# Reading mutations at the interface of an antibody and a response regulator

The surface this antibody covers is largely helical, with exposed phenylalanine and leucine side chains among acidic residues and a few arginines. It belongs to a response regulator, and the binder is an Fv, the paired variable domains of a heavy and a light chain.

Target sequence: MHPESRPHTCNLLLVEDQFDLANLMEQALQQEGDQVTHAYSVFDALELLDTRQFDGAVLDVELRDGVVFPVADRLAELGVPYLFVSAVYDQLVPARHRGAPFVAKPFHLEKLQRAVQHAISGSRATGSAGPDSSPRNQTPPRKTC

Starting binder: VH: QVQLQESGPGLVKPSETLSLTCTVSGFSRPSRMVHWVRQAPGKGLEWLGVILAPEYSYYNTPFTSRLTISVDTSKNQFSLKLSSVTAADTAVYYCARIEDSGLKHWGQGTLVTVSS VL: EIVLTQSPDFQSVTPKEKVTITCRASQSVRQFLHWYQQKPDQSPKLLIKHATELQSGIPSRFSGSGSGTDFTLTINSLEAEDAATYYCQQSKNKIRTFGQGTKLEIK

Backbone model:
């Protein structure tokens, strides 16, 4: 039996307006066992946040209908962790969102996968039941999603 | 089952402010986004604007000086105010919501007539 | 502003015929083009999103094609109930726009 067939799945929102890049990012995140819902715009992302629940989000900073920060504001209000993907440095990111991780473009898809694992999904469970026994094992990363 | 319902006075005098309300239901969370569209009798659809959140709204260019769209999130209630109306503002007014870019959910519309 | 121009403005059609309506954008809207049907005294109804994606509950005789600036709505084997006005609409940027509409009547 393949050890990656566990029921633990993160429901991720991906906000990216470049069609080919969005498909590649979605596939990379799905390889890690996550479910991905894709929005091409600020408008679409906000509609999805009104109607569905997500465990985390991956946000491209610059979108065709504006910058992504209205979406980030909503995610913060909902208590949903998020990270940015950007060709620009974090100087465009408002101070209220500078605590969120970012992945600089261009990037290898493996860097995105690791960033999501670290910041949103917590440590990737490998299908082994190895319980975290460290003195700091009460931290939420192993229980996210 | 998302439902939208427009309401407001059917008759407005020239130079006054047209004021409409849209109530949205069928979501588990308070709704924060609505689009407004109107249609003059016998004419096509005209997109007026959108509110995305209390602090974020965008208006079609001809309406930027006259149109205000707002939301009371505690009531799931959206407002449209169009100032200094003329007979050209006579139309059926719709509120609507997108689903994956398309305007999927529409109210029934309300006719507003501007007449002295 | 992105202007959408539909063709024709009006068409009288016979049942069972194939009907084609075009929508041309003044600049590329990529795949962010949607089609609506509006019958008299009714709200618009979304038929097709993203140029080609048929909405649930819409008959399969409707189809959409195109990308960029040139888009087509096709009704294969028109039914009497398809008499309506059809609109294209773009969502490429913040300001949405509609085409002027195409009215189909049954002969």

Every structure and every effect on binding here is computed, not measured. Numbering runs sequentially along each chain and follows no antibody scheme.

In the starting model, several binder side chains surround target Phe43. Of the binding loops, or CDRs, H1 lies near target Thr51 and Glu77, H3 meets target Asp44 and Asp50, and the light chain loops reach target Phe19, Tyr40 and Arg64. Each mutant is compared with its parent, the best design so far, and its mutations carry forward only if it becomes the new parent.

## Light p.Lys94Ser

The prediction marks light p.Lys94Ser as probably a worse binder. In CDR-L3, lysine rests against target Asp65, while the mutant cannot be placed reliably on the target. Serine may lack the reach and positive charge that suit this acidic neighbor.

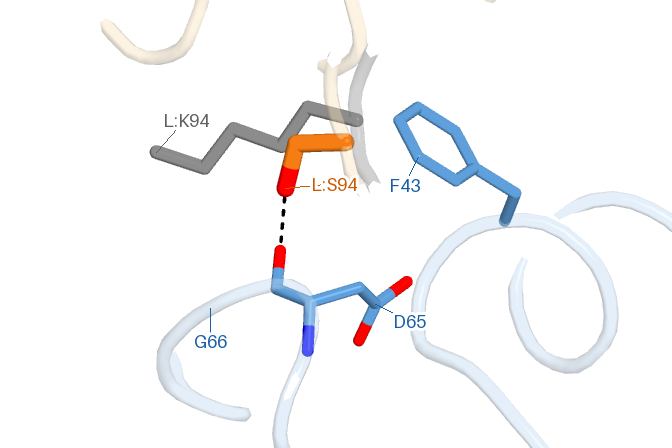
Light p.Lys94Ser is shown with the old side chain gray, the new one orange, and target Phe43, Asp65 and Gly66 blue. In every panel, a dashed line is a polar contact in that particular model; the text counts only contacts that most of the models share.

## Heavy p.Arg32Glu

In silico, heavy p.Arg32Glu should lower affinity. This CDR-H1 arginine forms a salt bridge with target Glu77 and lies against target Arg74 despite their shared charge. Glutamate could complement Arg74, but it yields no dependable pose, perhaps because attraction to Glu77 becomes repulsion.

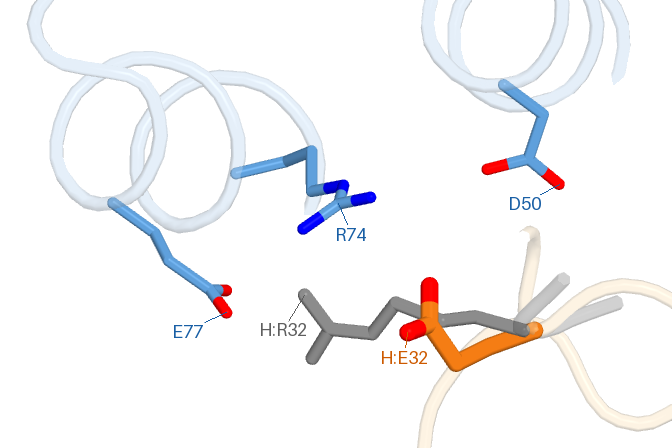
Heavy p.Arg32Glu is overlaid on the parent's pose beside target Asp50, Arg74 and Glu77.

## Heavy p.Arg32Lys

Introducing heavy p.Arg32Lys decreases predicted affinity. Lysine keeps the positive charge, yet the binder's placement is again uncertain. Charge alone seems insufficient: arginine's flat guanidinium group may be needed to lie against target Arg74 while pairing with Glu77.

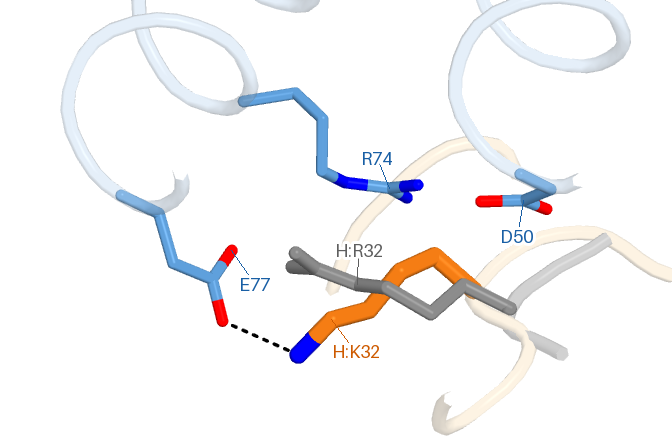
Heavy p.Arg32Lys appears with target Asp50, Arg74 and Glu77.

## Light p.Lys92Gln

If light p.Lys92Gln is introduced, the predicted verdict is improvement, and this mutant becomes the parent. The CDR-L3 lysine hydrogen-bonds to target Arg64 through its backbone, whereas glutamine nestles against that residue. Removing a positive charge beside an arginine plausibly eases repulsion.

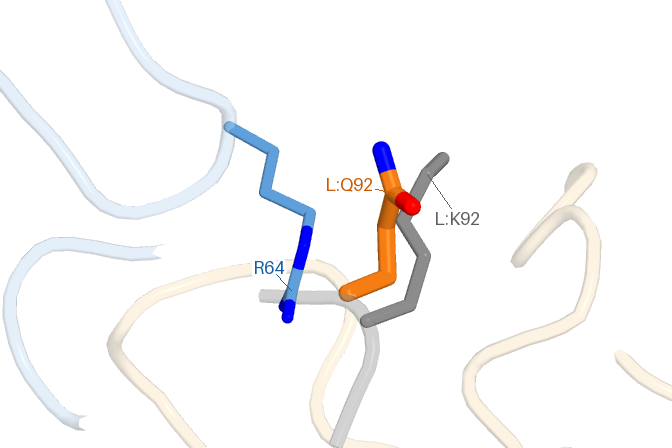
Light p.Lys92Gln is drawn beside target Arg64.

## Heavy p.Arg32Leu and p.Asp100Glu

Against the parent, the computed outcome for heavy p.Arg32Leu with p.Asp100Glu is a loss. Leucine only grazes target Asp50, Arg74 and Glu77, giving up the salt bridge and the parent's backbone hydrogen bond to Asp50. In CDR-H3, aspartate sits near the like-charged target Asp44, and glutamate merely brushes Asp44 and Glu47. Heavy Met33 gains contact with target Phe43. The missing arginine is a likely cause, but neither mutation is tested alone.

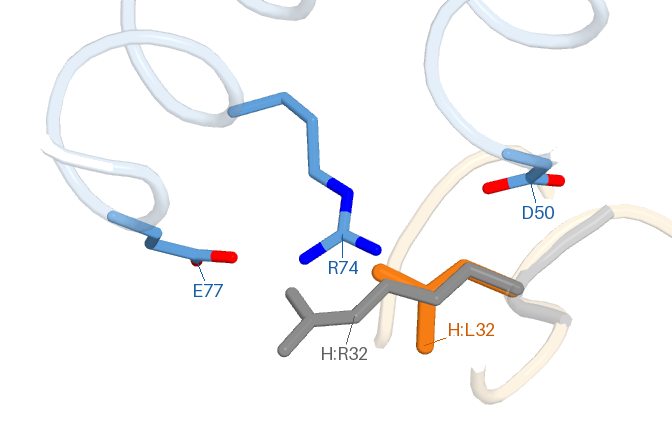
Heavy p.Arg32Leu is shown near target Asp50, Arg74 and Glu77.

## Heavy p.Ile98Arg

Heavy p.Ile98Arg is predicted to make a far worse binder. This CDR-H3 isoleucine fits against target Phe43, Asp44 and Glu47. The two acids might seem to invite arginine, but no reliable complex emerges. A long, charged side chain probably fits poorly beside the aromatic ring.

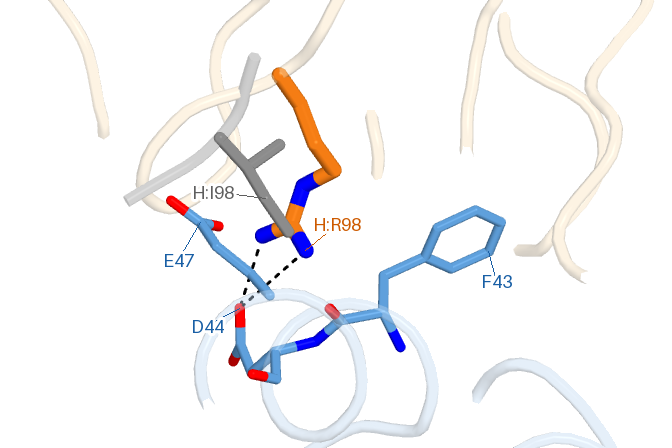
Heavy p.Ile98Arg appears with target Phe43, Asp44 and Glu47.

## Heavy p.Ser31Lys and p.Ile98Leu

In silico, heavy p.Ser31Lys with p.Ile98Leu should reduce affinity. In CDR-H1, serine hardly reaches target Asp50, while lysine lies against it and hydrogen-bonds to its backbone. Leucine keeps isoleucine's contacts with target Phe43 and Glu47 but loses Asp44. Elsewhere, light His50 meets target Tyr40, and heavy Asp100 no longer sits close to target Asp44. Much of this looks favorable, so the contacts do not readily explain the result.

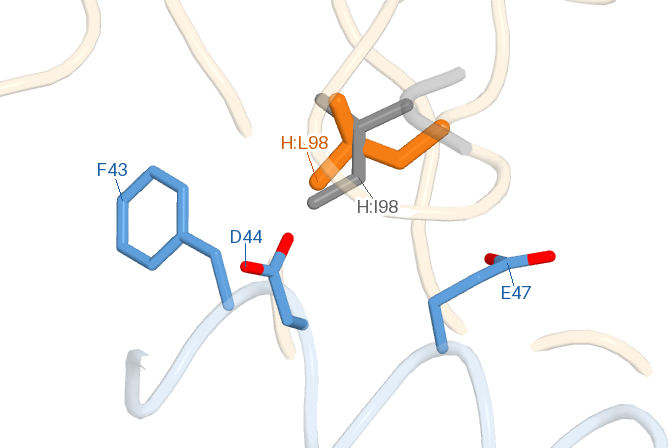
Heavy p.Ile98Leu is drawn with target Phe43, Asp44 and Glu47.

## Heavy p.Ser31Lys

Introducing heavy p.Ser31Lys alone sharply decreases predicted affinity. Serine's faint contact with target Asp50 gives way to an uncertain pose, suggesting that lysine's length or charge disturbs this arginine-rich loop. The preceding double mutant fares less badly, so the effect appears to depend on the residue at heavy position 98.

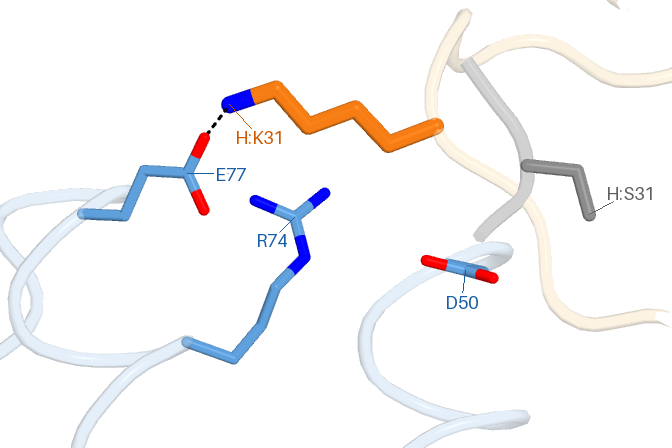
Heavy p.Ser31Lys is shown with target Asp50, Arg74 and Glu77.

## Heavy p.Leu52Pro

With heavy p.Leu52Pro, the computed verdict is essentially no change, and the parent stays. In CDR-H2, leucine touches target Phe43 and Leu46, while proline keeps only Phe43. Heavy Tyr56 loses its hydrogen bond to target Asp73, and heavy Met33 gains contact with target Phe43. These shifts may roughly cancel.

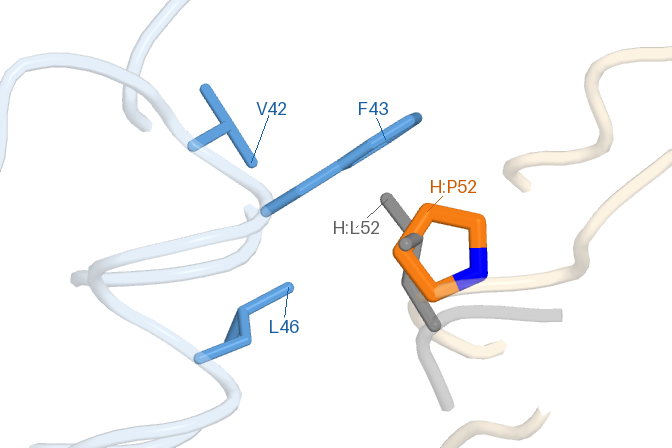
Heavy p.Leu52Pro appears beside target Val42, Phe43 and Leu46.

## Heavy p.Ser28Pro and light p.Gln31Ile

Relative to the parent, the predicted outcome for heavy p.Ser28Pro with light p.Gln31Ile is a gain, and both carry forward. In CDR-H1, serine has no steady partner, but proline settles against target Thr51 and may stiffen the loop. In CDR-L1, isoleucine keeps glutamine's contact with target Phe19 and offers the ring a more hydrophobic surface. Either mutation, or both, could be responsible.

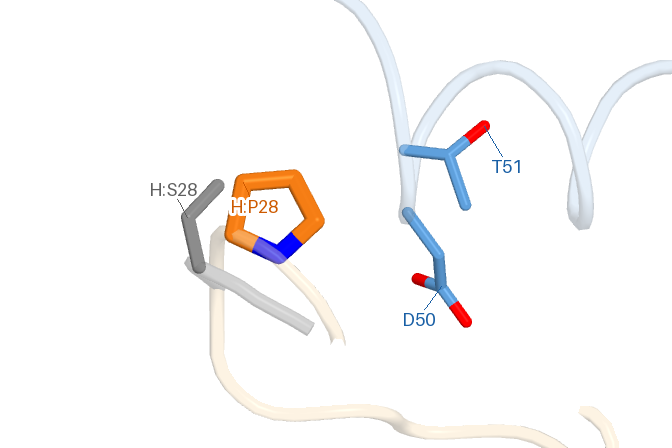
Heavy p.Ser28Pro is drawn near target Asp50 and Thr51.

## Heavy p.Ile98Asn

The prediction marks heavy p.Ile98Asn as probably a much worse binder. Asparagine trades isoleucine's packing against target Phe43 and Glu47 for a hydrogen bond to the Phe43 backbone. Among other shifts, heavy Tyr58 gains contact with target Phe43, and heavy Tyr56 loses its bond to target Asp73. A polar bond seems a poor substitute for hydrophobic fit here.

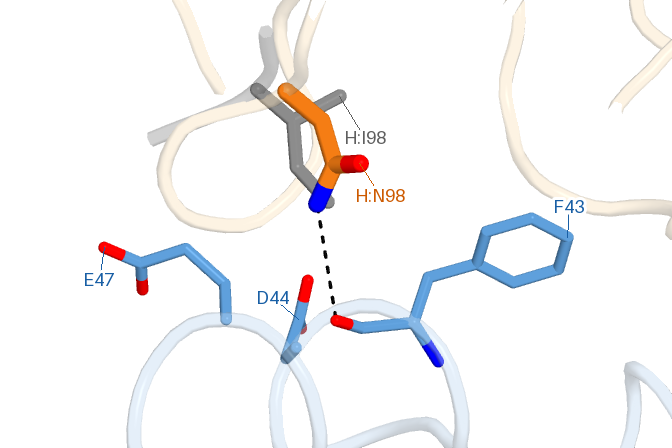
Heavy p.Ile98Asn is shown with target Phe43, Asp44 and Glu47.

## Heavy p.Arg32Pro and p.Arg97Leu

In silico, heavy p.Arg32Pro with p.Arg97Leu should lower affinity greatly. In the parent, heavy Arg32 pairs with target Glu77, and Arg97 of CDR-H3 pairs with target Asp50. Neither replacement can form a salt bridge, and proline may also distort CDR-H1. The mutant has no trustworthy pose, and each mutation's share is unknown.

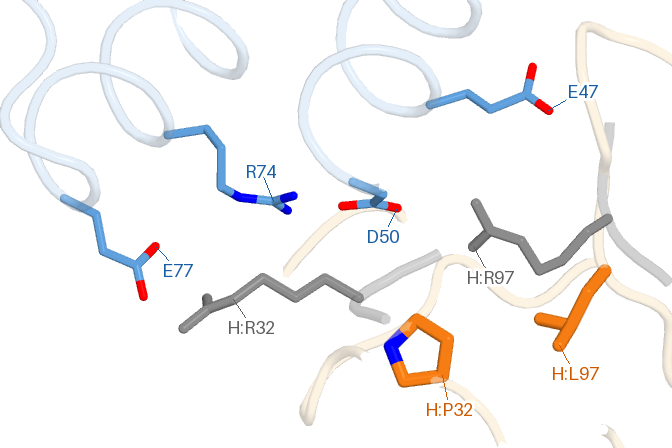
Heavy p.Arg32Pro and p.Arg97Leu appear with target Glu47, Asp50, Arg74 and Glu77.

## Heavy p.Phe27Leu

Introducing heavy p.Phe27Leu increases predicted affinity, making this mutant the parent. The CDR-H1 phenylalanine rests on target Thr51, whereas leucine only skims Asp50 and Thr51. Meanwhile, heavy Tyr58 gains contact with target Phe43, and heavy Arg29 is no longer close to the like-charged target Arg74. The benefit may therefore be indirect, with a smaller side chain letting the loops settle differently.

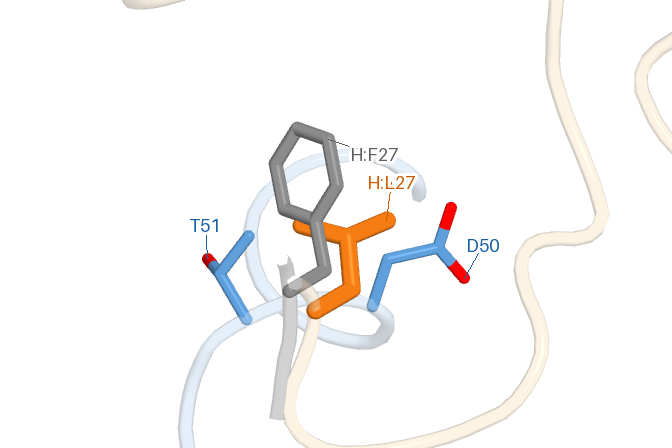
Heavy p.Phe27Leu is drawn beside target Asp50 and Thr51.

## Heavy p.Arg32Tyr and p.Val50Ile

If heavy p.Arg32Tyr and p.Val50Ile are introduced, binding is expected to be impaired. Tyrosine still lies against target Arg74, but a hydrogen bond replaces the salt bridge to target Glu77, and the backbone bond to target Asp50 disappears. In CDR-H2, isoleucine touches target Phe43 as valine does, and heavy Ser31 gains contact with target Asp50. Losing arginine may again be the cost, although isoleucine's extra bulk could contribute.

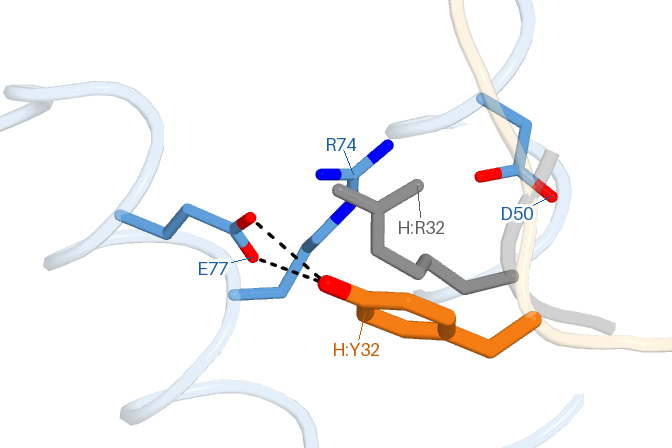
Heavy p.Arg32Tyr is shown with target Asp50, Arg74 and Glu77.

## Heavy p.Arg97Lys and p.Ile98His

Compared with the parent, the modelled outcome for heavy p.Arg97Lys with p.Ile98His is a large loss. Lysine keeps the salt bridge to target Asp50 but not arginine's packing there. Histidine still touches target Phe43 and Glu47 and bonds to the Phe43 backbone, but loses Asp44.

The effects spread: heavy Pro30 and Ser31 lose hydrogen bonds, while heavy Arg29 and Glu99 approach like charges on target Arg74 and Glu47. A polar residue at heavy position 98 is a plausible cause, though the pair cannot isolate it.

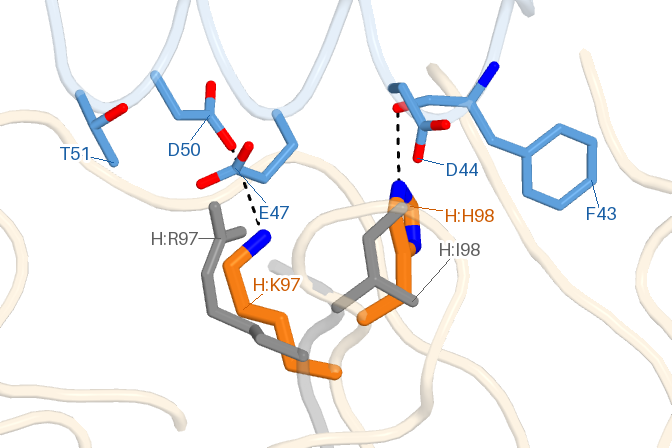
Heavy p.Ile98His and p.Arg97Lys appear with target Phe43, Asp44, Glu47, Asp50 and Thr51.

## Heavy p.Ser101His

Heavy p.Ser101His is predicted to give a far poorer binder. Like the CDR-H3 serine, histidine hydrogen-bonds to target Asp44 through both backbone and side chain, and it adds packing there. Farther away, however, heavy Tyr56 loses its bond to target Asp73, and light Phe32 loses contact with target Arg64. The larger ring may shift the whole binder, at a cost that a new bond from light Arg30 to the target Asp17 backbone does not offset.

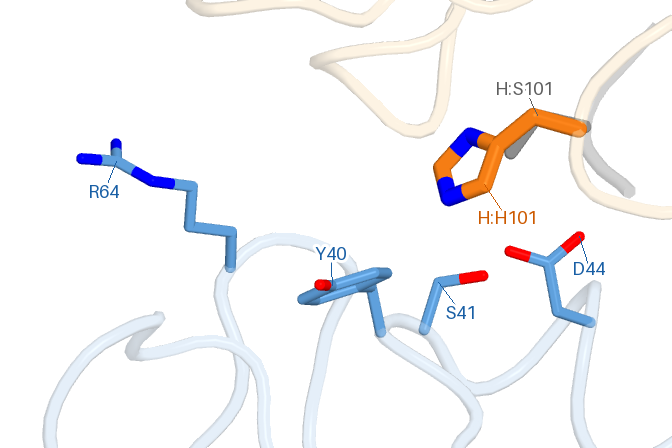
Heavy p.Ser101His is drawn with target Tyr40, Ser41, Asp44 and Arg64.

## The best design

The best design carries heavy p.Phe27Leu and p.Ser28Pro with light p.Gln31Ile and p.Lys92Gln. It is predicted to bind far better than the starting design, and its interface is modelled with confidence.

Final binder: VH: QVQLQESGPGLVKPSETLSLTCTVSGLPRPSRMVHWVRQAPGKGLEWLGVILAPEYSYYNTPFTSRLTISVDTSKNQFSLKLSSVTAADTAVYYCARIEDSGLKHWGQGTLVTVSS VL: EIVLTQSPDFQSVTPKEKVTITCRASQSVRIFLHWYQQKPDQSPKLLIKHATELQSGIPSRFSGSGSGTDFTLTINSLEAEDAATYYCQQSQNKIRTFGQGTKLEIK

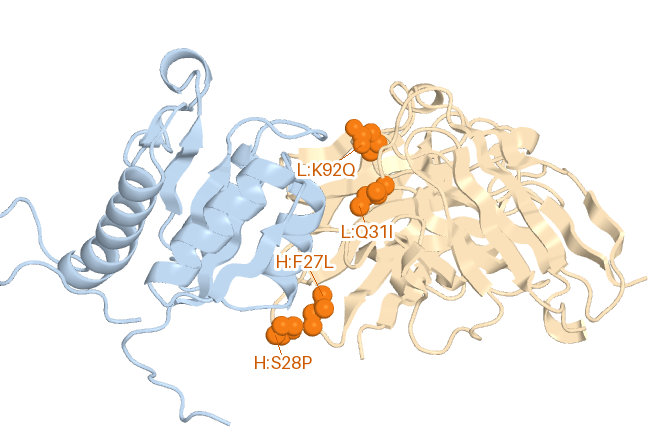
The whole final complex shows the target in pale blue and the binder in pale orange, with side chains that differ from the start as orange spheres.

## What this target wants from a binder

The predictions favor a largely hydrophobic enclosure for target Phe43, formed by heavy Met33, His35, Val50, Leu52, Tyr58 and Ile98, with light Lys94 and Arg96 alongside. Isoleucine does best at heavy position 98, while heavy position 52 tolerates proline.

Around this center, they favor arginine at heavy positions 32 and 97, paired with target Glu77 and Asp50. Small serines at heavy positions 31 and 101 hydrogen-bond to target Asp50 and Asp44, and heavy Tyr56 bonds to target Asp73. At the edges, they prefer leucine at heavy position 27, neutral glutamine at light position 92 beside target Arg64, and the combination of heavy Pro28 near target Thr51 with light Ile31 against target Phe19.

The predictions argue against polar or charged residues at heavy position 98, bulky replacements for those two serines, shortening light Lys94 to serine, and exchanging heavy Arg32, even for lysine. Although this surface is acidic, no mutant that adds positive charge improves predicted binding.